# Fitting a minibinder to a Saprospirales response regulator

How can a small protein cover greasy side chains while satisfying the charges and backbone groups around them? That was the problem posed by this site on a response regulator transcription factor from Saprospirales, where helices and loops mixed all three kinds of chemistry.

The target sequence: MNMDTVRVIIADDHQLFIEGIKTILGRANTFNFEIIGEAHSGKDLLELLKESQPDLLLLDLNMPDGDGLNMLSIIKKKYKDILILAVTMYDEVKLVRTAFSEDVDGYILKSTGKLELLEAISEILDGGRFFGEGVKIHILPEDEREAKPSKFDDKFVKKYNLTKREVEILRLITLAMSNKEIAKKLFISDQTVSVHRKNIMRKLQVSNTAALIKMAYDNSLV

The starting binder, 63 residues with three helices: MSEQFRRLINLRIEVLALIRGDRPRVARRVRRIYRRLREERGDRPTPEAFVPAVIFFLIPRRQ

This is the structural model for those sequences.
Amino acid sequence: MNMDTVRVIIADDHQLFIEGIKTILGRANTFNFEIIGEAHSGKDLLELLKESQPDLLLLDLNMPDGDGLNMLSIIKKKYKDILILAVTMYDEVKLVRTAFSEDVDGYILKSTGKLELLEAISEILDGGRFFGEGVKIHILPEDEREAKPSKFDDKFVKKYNLTKREVEILRLITLAMSNKEIAKKLFISDQTVSVHRKNIMRKLQVSNTAALIKMAYDNSLV
Amino acid sequence: MSEQFRRLINLRIEVLALIRGDRPRVARRVRRIYRRLREERGDRPTPEAFVPAVIFFLIPRRQ
């Protein structure tokens, strides 16, 4: 039987915490975790990373030297493929915001339980980002309420021959607006919205709203 | 929670289930984001705050 092997480094200055993590990972049924190293300071961690790069780094942002966030920045610049899960005592909004701005893959508190630790690891291995219980997620800019530049770049619009009206309606569909709501917002009839929706689905060759949105996201990620 | 927002949550769950599978897990994650945003803001989040958070946390970045 072959489970995916996940090579792990744990960086924390508290040995009992490291041993607790190793016990949790050793009993997990989700992946075969291989602990390839342990570090008790930022300097130890950087030396270890020169010799062996993990798939996953469990990083305490509160190690001695006061360099946890700086260490995150250094590692992300030099070792872009390492997934980093911050595991720390601190829930401060600024620390969380800074960690995610430095492209940490997950952020959990040391008070979290083993089930959440394993969930966090599984999530970030799937390519997502994870925030734990008690972590404040004010990481998005206040101007996120402004309309983003088009989710549908010019290549997508041109490729599928979408009209300007169809792009406008598609954006409202991604916000789960009903035909009546769209009609009211755009000052057109429900019937006109229905026709546009059908034309959009035909042009994108999809049969339901979820497929429509997945298709739009797939093309916007390029 | 408004009727539009219930539709929005369900829609995002459907989309993520198509992308990632594991609908029960995806549903828990989407609802956690909504709950956290509501708690932090002291009021209902707007769709314009919620959708980017779902994308940021739950849409895979790789591949």
């Amino acid at each position: 039987m072959n489970m995916d092997t996940v090579r792990v480094i744990i960086a924390d200055d508290h040995q009992l915490f490291i041993e607790g993590i190793k016990t949790i990972l050793g009993r997990a049924n989700t992946f075969n975790f291989e602990i390839i190293g342990e570090a008790h300071s930022g300097k130890d961690l950087l030396e270890l990373l020169k010799e062996s790069q993990p798939d996953l780094l469990l990083l305490d942002l509160n190690m001695p030297d006061g360099d946890g966030l700086n260490m995150l920045s250094i590692i992300k610049k030099k070792y872009k493929d390492i997934l980093i899960l911050a595991v720390t005592m601190y829930d401060e909004v600024k620390l969380v915001r800074t960690a995610f701005s430095e492209d940490v893959d997950g952020y959990i508190l040391k008070s979290t339980g083993k089930l959440e630790l394993l969930e966090a690891i599984s999530e970030i291995l799937d390519g997502g980002r994870f925030f734990g219980e008690g972590v404040k997620i004010h990481i998005l800019p206040e101007d996120e309420r402004e309309a983003k530049p088009s989710k549908f770049d010019d290549k997508f619009v041109k490729k599928y021959n979408l009209t300007k009206r169809e792009v406008e309606i598609l954006r409202l569909i991604t916000l789960a607006m009903s035909n009546k709501e769209i009609a009211k917002k755009l000052f057109i009839s429900d019937q006109t919205v229905s026709v546009h929706r059908k034309n959009i689905m035909r042009k994108l060759q999809v049969s339901n709203t979820a497929a429509l949105i997945k298709m739009a996201y797939d093309n916007s990620l390029v | 929670m408004s009727e539009q927002f219930r539709r929005l949550i369900n829609l995002r769950i459907e989309v993520l289930a198509l992308i990632r599978g594991d609908r029960p897990r995806v549903a828990r994650r989407v609802r956690r984001i909504y709950r956290r945003l509501r708690e932090e803001r002291g009021d209902r989040p707007t769709p314009e705050a919620f959708v980017p958070a779902v994308i940021f946390f739950l849409i895979p970045r790789r591949q």

None of these binders was made or assayed, so every structure and binding effect here is a computed prediction. In each round, a script mutated the working design, meaning the best binder so far.

## Round 1

The pair p.Val51Gln/p.Pro52Leu produced a large predicted loss and was discarded. In binder helix 3, Val51 had only grazed target Thr174, Leu175 and Tyr217, while Pro52 had no regular partner. The variant could not be placed reliably on the target, and those sparse original contacts did not explain why.

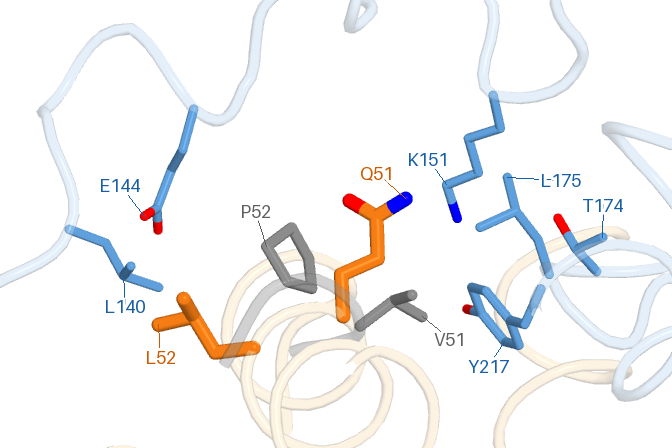
The p.Val51Gln/p.Pro52Leu variant is overlaid on the earlier pose near target Thr174, Leu175 and Tyr217, with old side chains gray, new ones orange and target residues blue. Here and below, any dashes link polar atoms that lie close in one sampled model; the text follows the consensus of the predictions, so the two can differ.

## Round 2

With p.Arg29Gln, the modelled interaction got stronger. In binder helix 2, Arg29 had rested against target Phe130. Gln29 instead hydrogen-bonded to target Glu119, and binder Arg32 took up the contact with that ring, though it lost its salt bridge to target Glu116. The shorter amide may have found a polar partner while making room for its neighbor. Gln29 entered the working design.

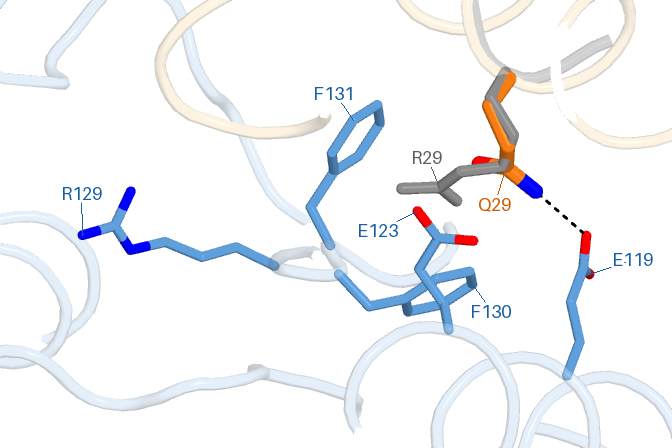
The p.Arg29Gln mutation is shown with target Glu119, Glu123 and Phe130.

## Round 3

Combining p.Glu39Lys/p.Glu40Gln/p.Pro52Glu left predicted binding about level. In binder helix 2, Lys39 just brushed target Glu133, while position 40 exchanged a hydrogen bond to the backbone of target His138 for one to Val135. Binder position 52 traded contact with target Arg145 for a salt bridge to target Arg97. Opposing effects may have cancelled, and the set was not kept.

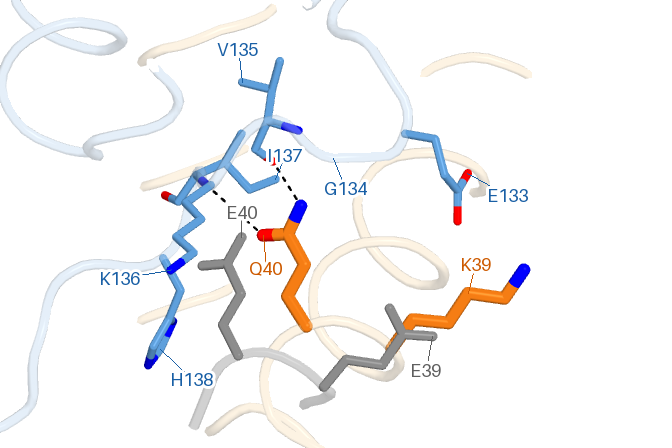
The p.Glu39Lys/p.Glu40Gln mutations appear beside target Glu133 through His138.

## Round 4

The variant p.Leu11Tyr/p.Ile33Trp/p.Arg36Ile underperformed severely in silico and was dropped. Leu11, in binder helix 1, had nestled among target Ala176, Thr209, Ala210 and Ile213. In helix 2, Ile33 and Arg36 had both touched target Phe131. No dependable bound arrangement emerged. Crowding by the new rings was a plausible cause, but no single mutation could be blamed.

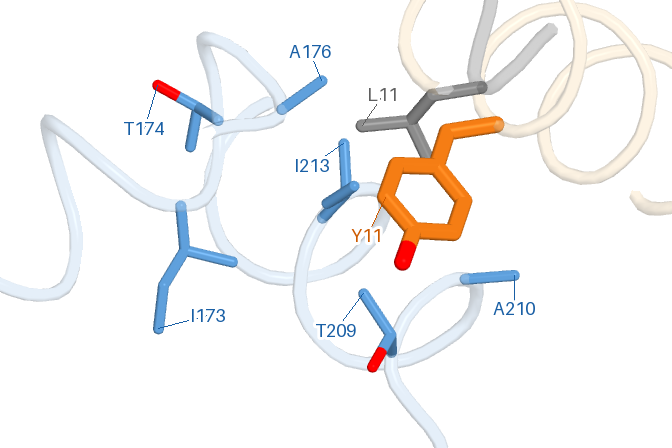
The p.Leu11Tyr mutation is shown among target Ala176, Thr209, Ala210 and Ile213.

## Round 5

On its own, p.Glu40Gln was predicted to weaken binding. Binder Glu40 had hydrogen-bonded to the backbone of target Ile137 and His138, whereas Gln40 held on to Ile137 but lost His138. A carboxylate can accept hydrogen bonds through both oxygens, which may suit this stretch of backbone better than an amide does. The working design stayed as it was.

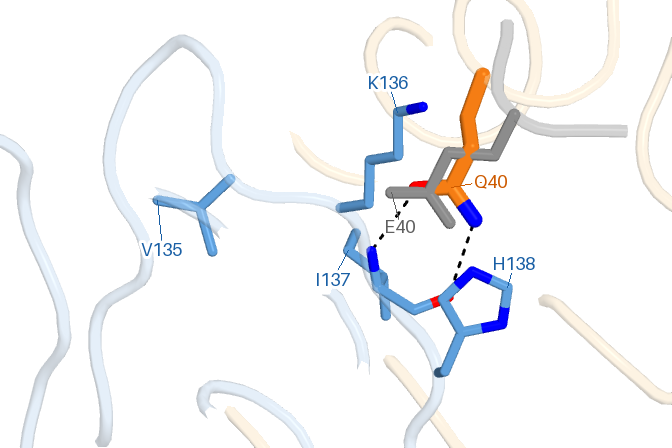
The p.Glu40Gln mutation appears with target Lys136, Ile137 and His138.

## Round 6

Introducing p.Phe56Tyr made little difference in silico and was not adopted. This ring in binder helix 3 still lay against target Phe100, Arg129, Leu140 and Arg145, and it added a hydrogen bond to the Phe100 backbone. That bond may only have repaid the cost of taking a hydroxyl out of water.

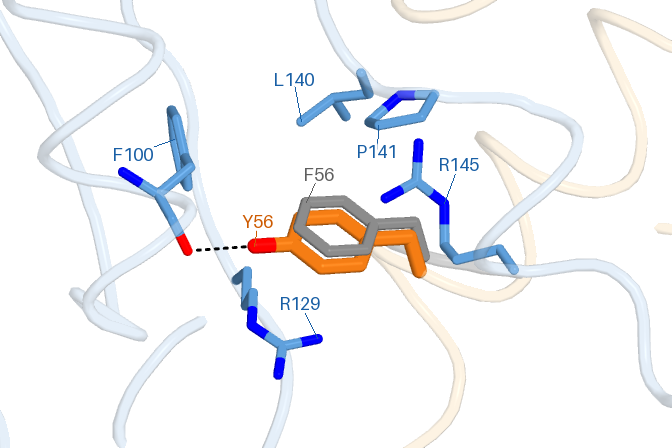
The p.Phe56Tyr mutation is shown with target Phe100, Arg129, Leu140 and Arg145.

## Round 7

Together, p.Arg12Tyr/p.Glu40Gln/p.Pro52Glu gave a predicted gain, and all three were carried forward. In binder helix 1, Tyr12 preserved the arginine's hydrogen bond to the target Thr174 backbone, gave up one to target Tyr217 and leaned against target Ile213. Binder Gln40 again lost target His138. Binder Glu52 made only glancing contact, but nearby Pro47 and Glu48 now met target Leu175.

Since Gln40 alone had been unfavorable, the benefit probably came from Tyr12, Glu52 or their combination.

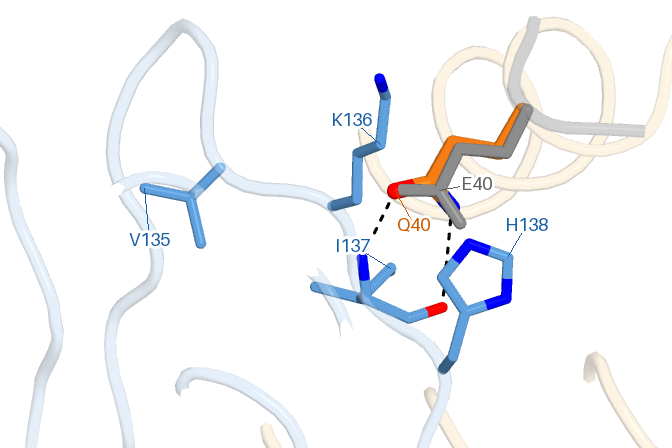
The p.Glu40Gln mutation is drawn beside target Val135 through His138.

## Round 8

After p.Leu11Phe/p.Leu18Pro, the modelled interaction became much weaker, and both were rejected. Binder Phe11 retained target Ala176 and Ile213 but lost Thr209 and Ala210. Further along helix 1, Pro18 surrendered the leucine's contacts with target Ala210, Ala211 and Lys214. A poorly fitting ring, a helix distorted by proline, or both could have been responsible.

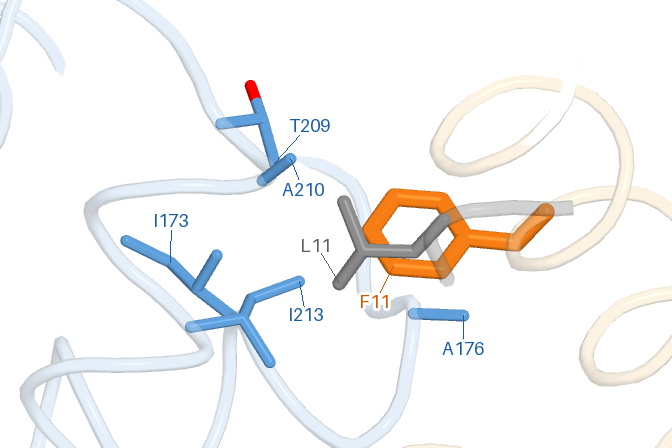
The p.Leu11Phe mutation appears among target Ala176, Thr209, Ala210 and Ile213.

## Round 9

The set p.Leu8Val/p.Leu11Met/p.Arg36Glu brought a predicted loss and was left behind. In binder helix 1, the shorter Val8 no longer reached target Leu175, while Met11 kept the leucine's partners. Binder Glu36 lost the arginine's hydrogen bonds to the target backbone at Gly132 and Val135, along with its salt bridge to target Glu133. Reduced packing and an acid placed near another acid may both have contributed.

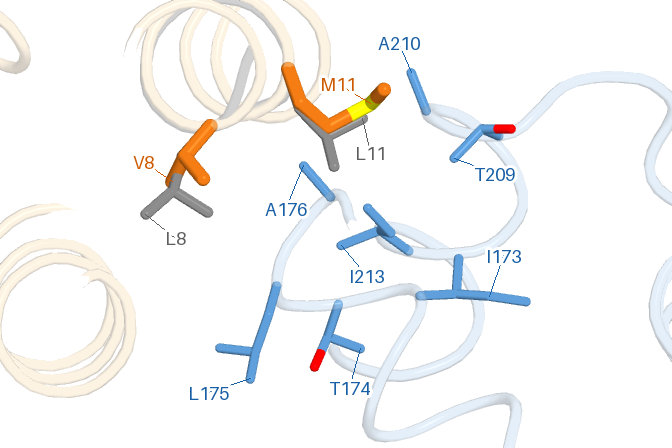
The p.Leu8Val/p.Leu11Met mutations are shown with target Leu175, Ala176 and Ile213.

## Round 10

The variant p.Leu16Phe/p.Ile59Ala outperformed the working design in silico and replaced it. Neither side chain at position 16, in binder helix 1, engaged the target consistently. Ala59, in the loop after helix 3, touched target Tyr217 as the isoleucine had.

Elsewhere, binder Ile19 gained contact with target Tyr217 as binder Ile55 lost it, and binder Phe57 reached target Phe130. The interface may have resettled, but contacts at the mutated positions did not explain the gain.

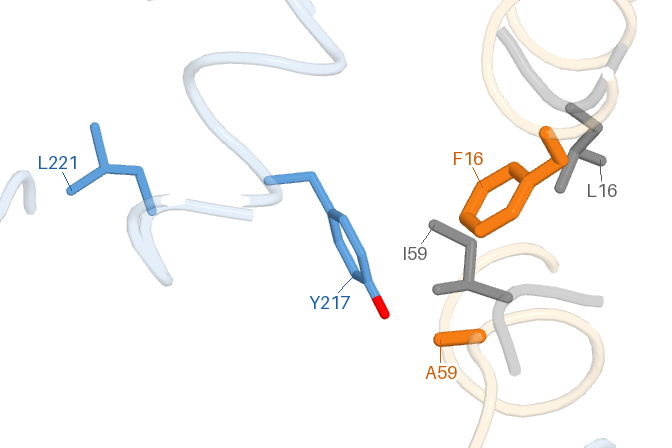
The p.Leu16Phe/p.Ile59Ala mutations appear with target Tyr217 and Leu221.

## Round 11

Predicted binding was essentially unchanged by p.Pro24Glu. Neither proline nor glutamate at this position in binder helix 2 had a lasting target partner, consistent with a spot outside the interface. Pro24 stayed.

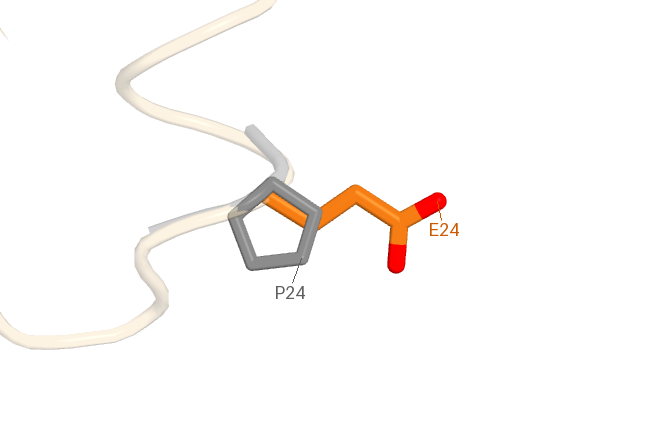
The p.Pro24Glu mutation is shown with no target residue close enough to draw.

## Round 12

The charge reversal p.Glu39Lys weakened the modelled interaction and was not retained. Binder Glu39 had lacked a regular partner, and Lys39 formed a salt bridge to target Glu133. However, other helix 2 contacts were reshuffled: some appeared, but binder Arg28 and Gln29 let go of target Glu119, and binder Arg32 lost its packing against target Phe131. Those losses may have outweighed the new ion pair.

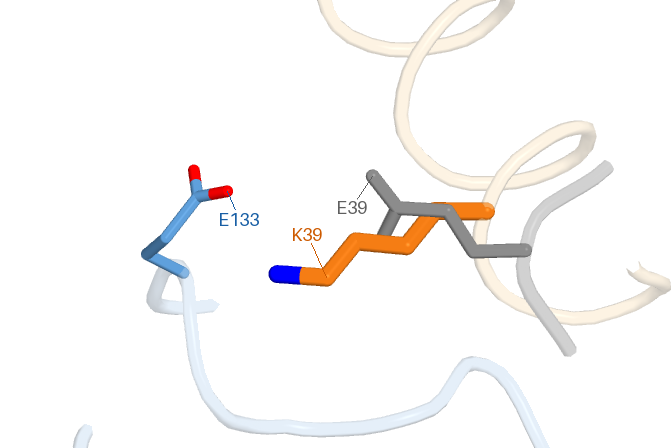
The p.Glu39Lys mutation is drawn beside target Glu133.

## Round 13

The combination p.Val15Ile/p.Arg36Leu/p.Phe56Tyr was predicted to weaken binding and was set aside. In binder helix 1, Ile15 touched target Ala210 and Ile213 just as valine had, while binder Tyr56 added a hydrogen bond to target Arg129. Binder Leu36 kept target Ile137 but lost Phe131 and the arginine's polar contacts. That made Leu36 a reasonable suspect, although it was not tried alone.

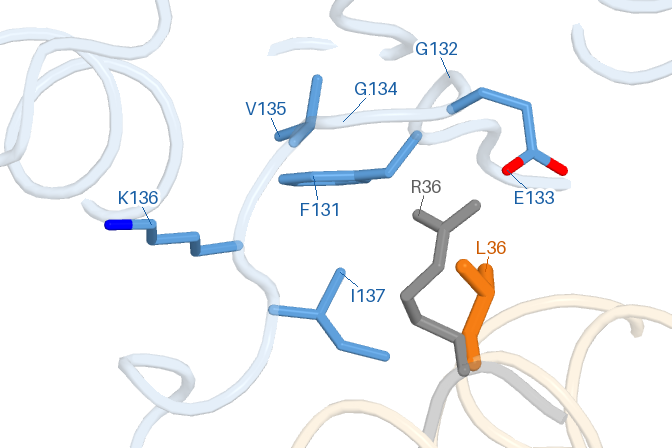
The p.Arg36Leu mutation appears with target Phe131, Glu133 and Ile137.

## Round 14

With p.Tyr12Arg/p.Ile55Leu/p.Phe56Tyr, the binder underperformed in silico, so the working design stood. Binder Arg12 maintained the bond to the target Thr174 backbone but lost contact with Ile213. In helix 3, Leu55 moved from target Val222 to Tyr217 and Leu221, and binder Tyr56 additionally touched target Ile139. The result fitted a useful role for the Tyr12 ring without isolating it.

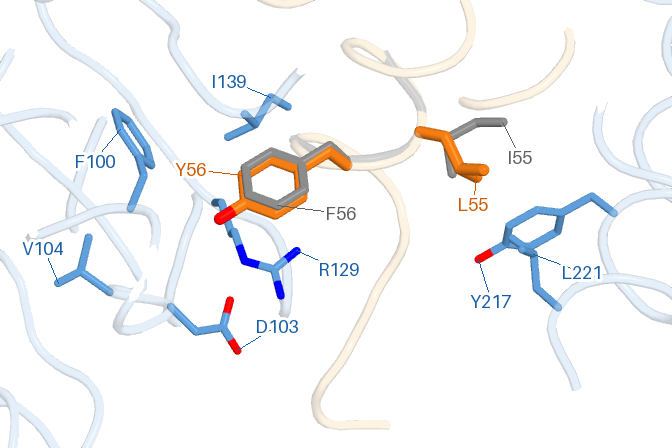
The p.Ile55Leu/p.Phe56Tyr mutations are shown with target Phe100, Arg129, Tyr217 and Leu221.

## Round 15

The set p.Arg36Val/p.Glu48Ala/p.Ile55Phe came out roughly even in the predictions and was not kept. Binder Val36 lost the arginine's polar contacts but, unlike Leu36, touched both target Phe131 and Ile137. In helix 3, Ala48 scarcely reached target Leu175, and binder Phe55 switched from target Val222 to Tyr217. Arg36 was therefore replaceable in this combination, perhaps because packing survived or another mutation compensated.

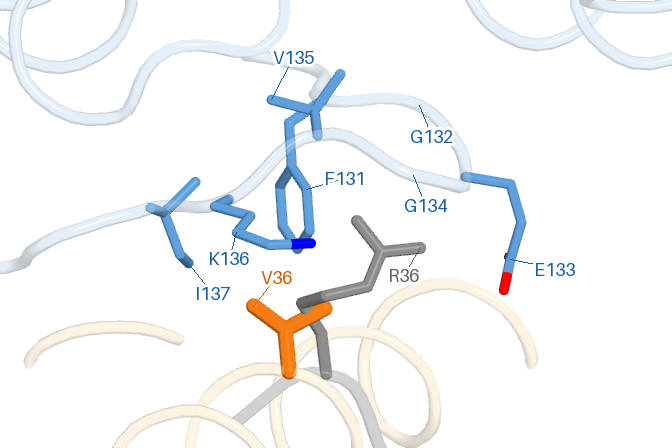
The p.Arg36Val mutation is drawn with target Phe131, Glu133 and Ile137.

## Round 16

Neither a clear predicted gain nor a loss followed p.Arg31Glu/p.Ile55Val. Position 31, in binder helix 2, had no persistent target contact with either charge. Binder Val55 kept target Val222 and added Tyr217, apparently to little effect. The pair was passed over.

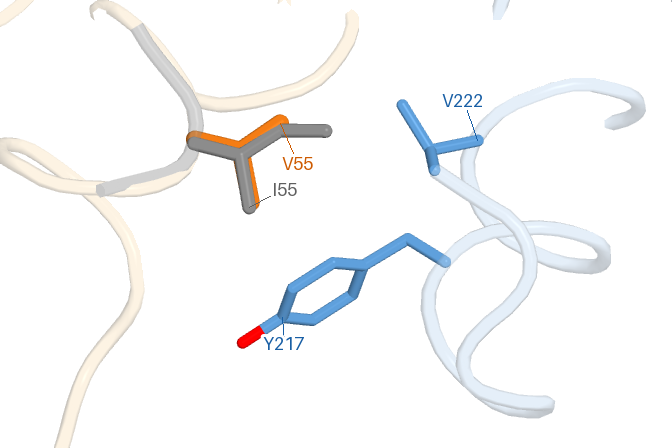
The p.Ile55Val mutation appears beside target Tyr217 and Val222.

## Round 17

Tried alone, p.Ile55Val left the modelled interaction about as strong as before. The valine again touched target Tyr217 as well as Val222, suggesting that either branched side chain could serve here. Binder Ile55 remained.

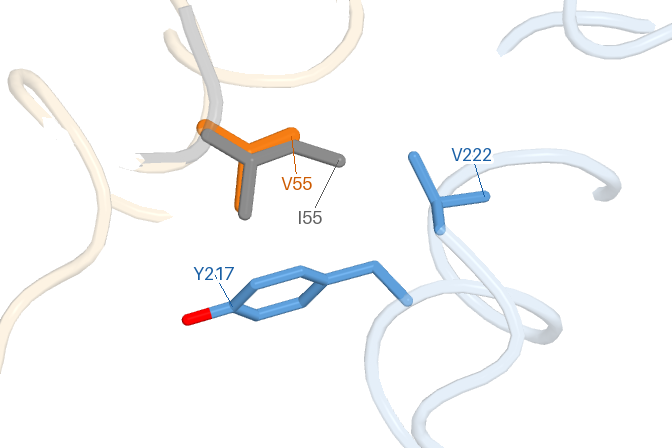
The p.Ile55Val mutation is shown with target Tyr217 and Val222.

## What this target wants from a binder

The best design came from round 10 and far outperformed the start in silico, with a confidently predicted interface. It carried p.Arg12Tyr/p.Leu16Phe/p.Arg29Gln/p.Glu40Gln/p.Pro52Glu/p.Ile59Ala.

Its sequence: MSEQFRRLINLYIEVFALIRGDRPRVARQVRRIYRRLREQRGDRPTPEAFVEAVIFFLAPRRQ

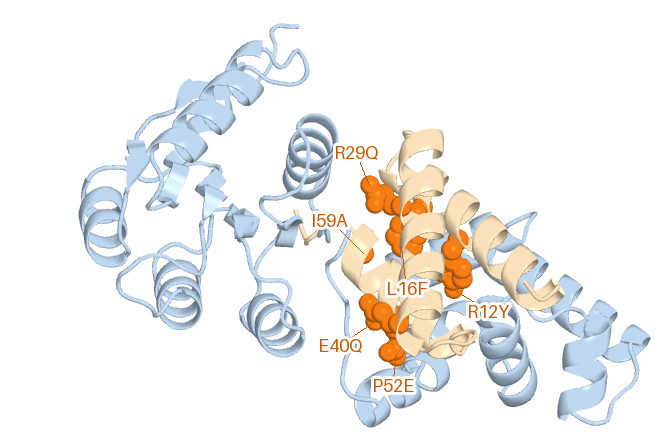
The whole final complex is shown with the target pale blue, the binder pale orange and the side chains that differ from the start as orange spheres.

On binder helix 1, the predictions favored an aliphatic face of Leu8, Leu11, Val15, Leu18 and Ile19 against the target surface around Ala176, Ala210, Ile213 and Lys214. Binder Tyr12 combined packing with a hydrogen bond to the target backbone. Rings at position 11 and proline at 18 appeared only in combinations with large predicted losses, making them choices to avoid, along with p.Val51Gln/p.Pro52Leu in helix 3.

On helix 2, the predictions favored glutamine over arginine at 29 and glutamate over lysine at 39. Binder Arg32, Ile33 and Arg36 covered target Phe131, while binder Arg20, Arg25 and Arg28 paired with the target's acidic patch of Glu119, Glu123 and Asp126. Arginine was the best-supported choice at 36, though valine was tolerated in one combination. At 40, the direct comparison favored glutamate, even though glutamine was carried forward with other mutations.

Toward the binder's end, the favored model placed aromatic Phe56 and Phe57 against target Phe100 and Arg129. Salt bridges joined binder Glu52 to target Arg145, and binder Arg61 to target Asp103 and Asp105. Valine at 55 and tyrosine at 56 were acceptable alternatives. Overall, the predictions favored well-fitted nonpolar side chains bordered by complementary polar groups, and an extra hydrogen bond or salt bridge did not by itself ensure a gain.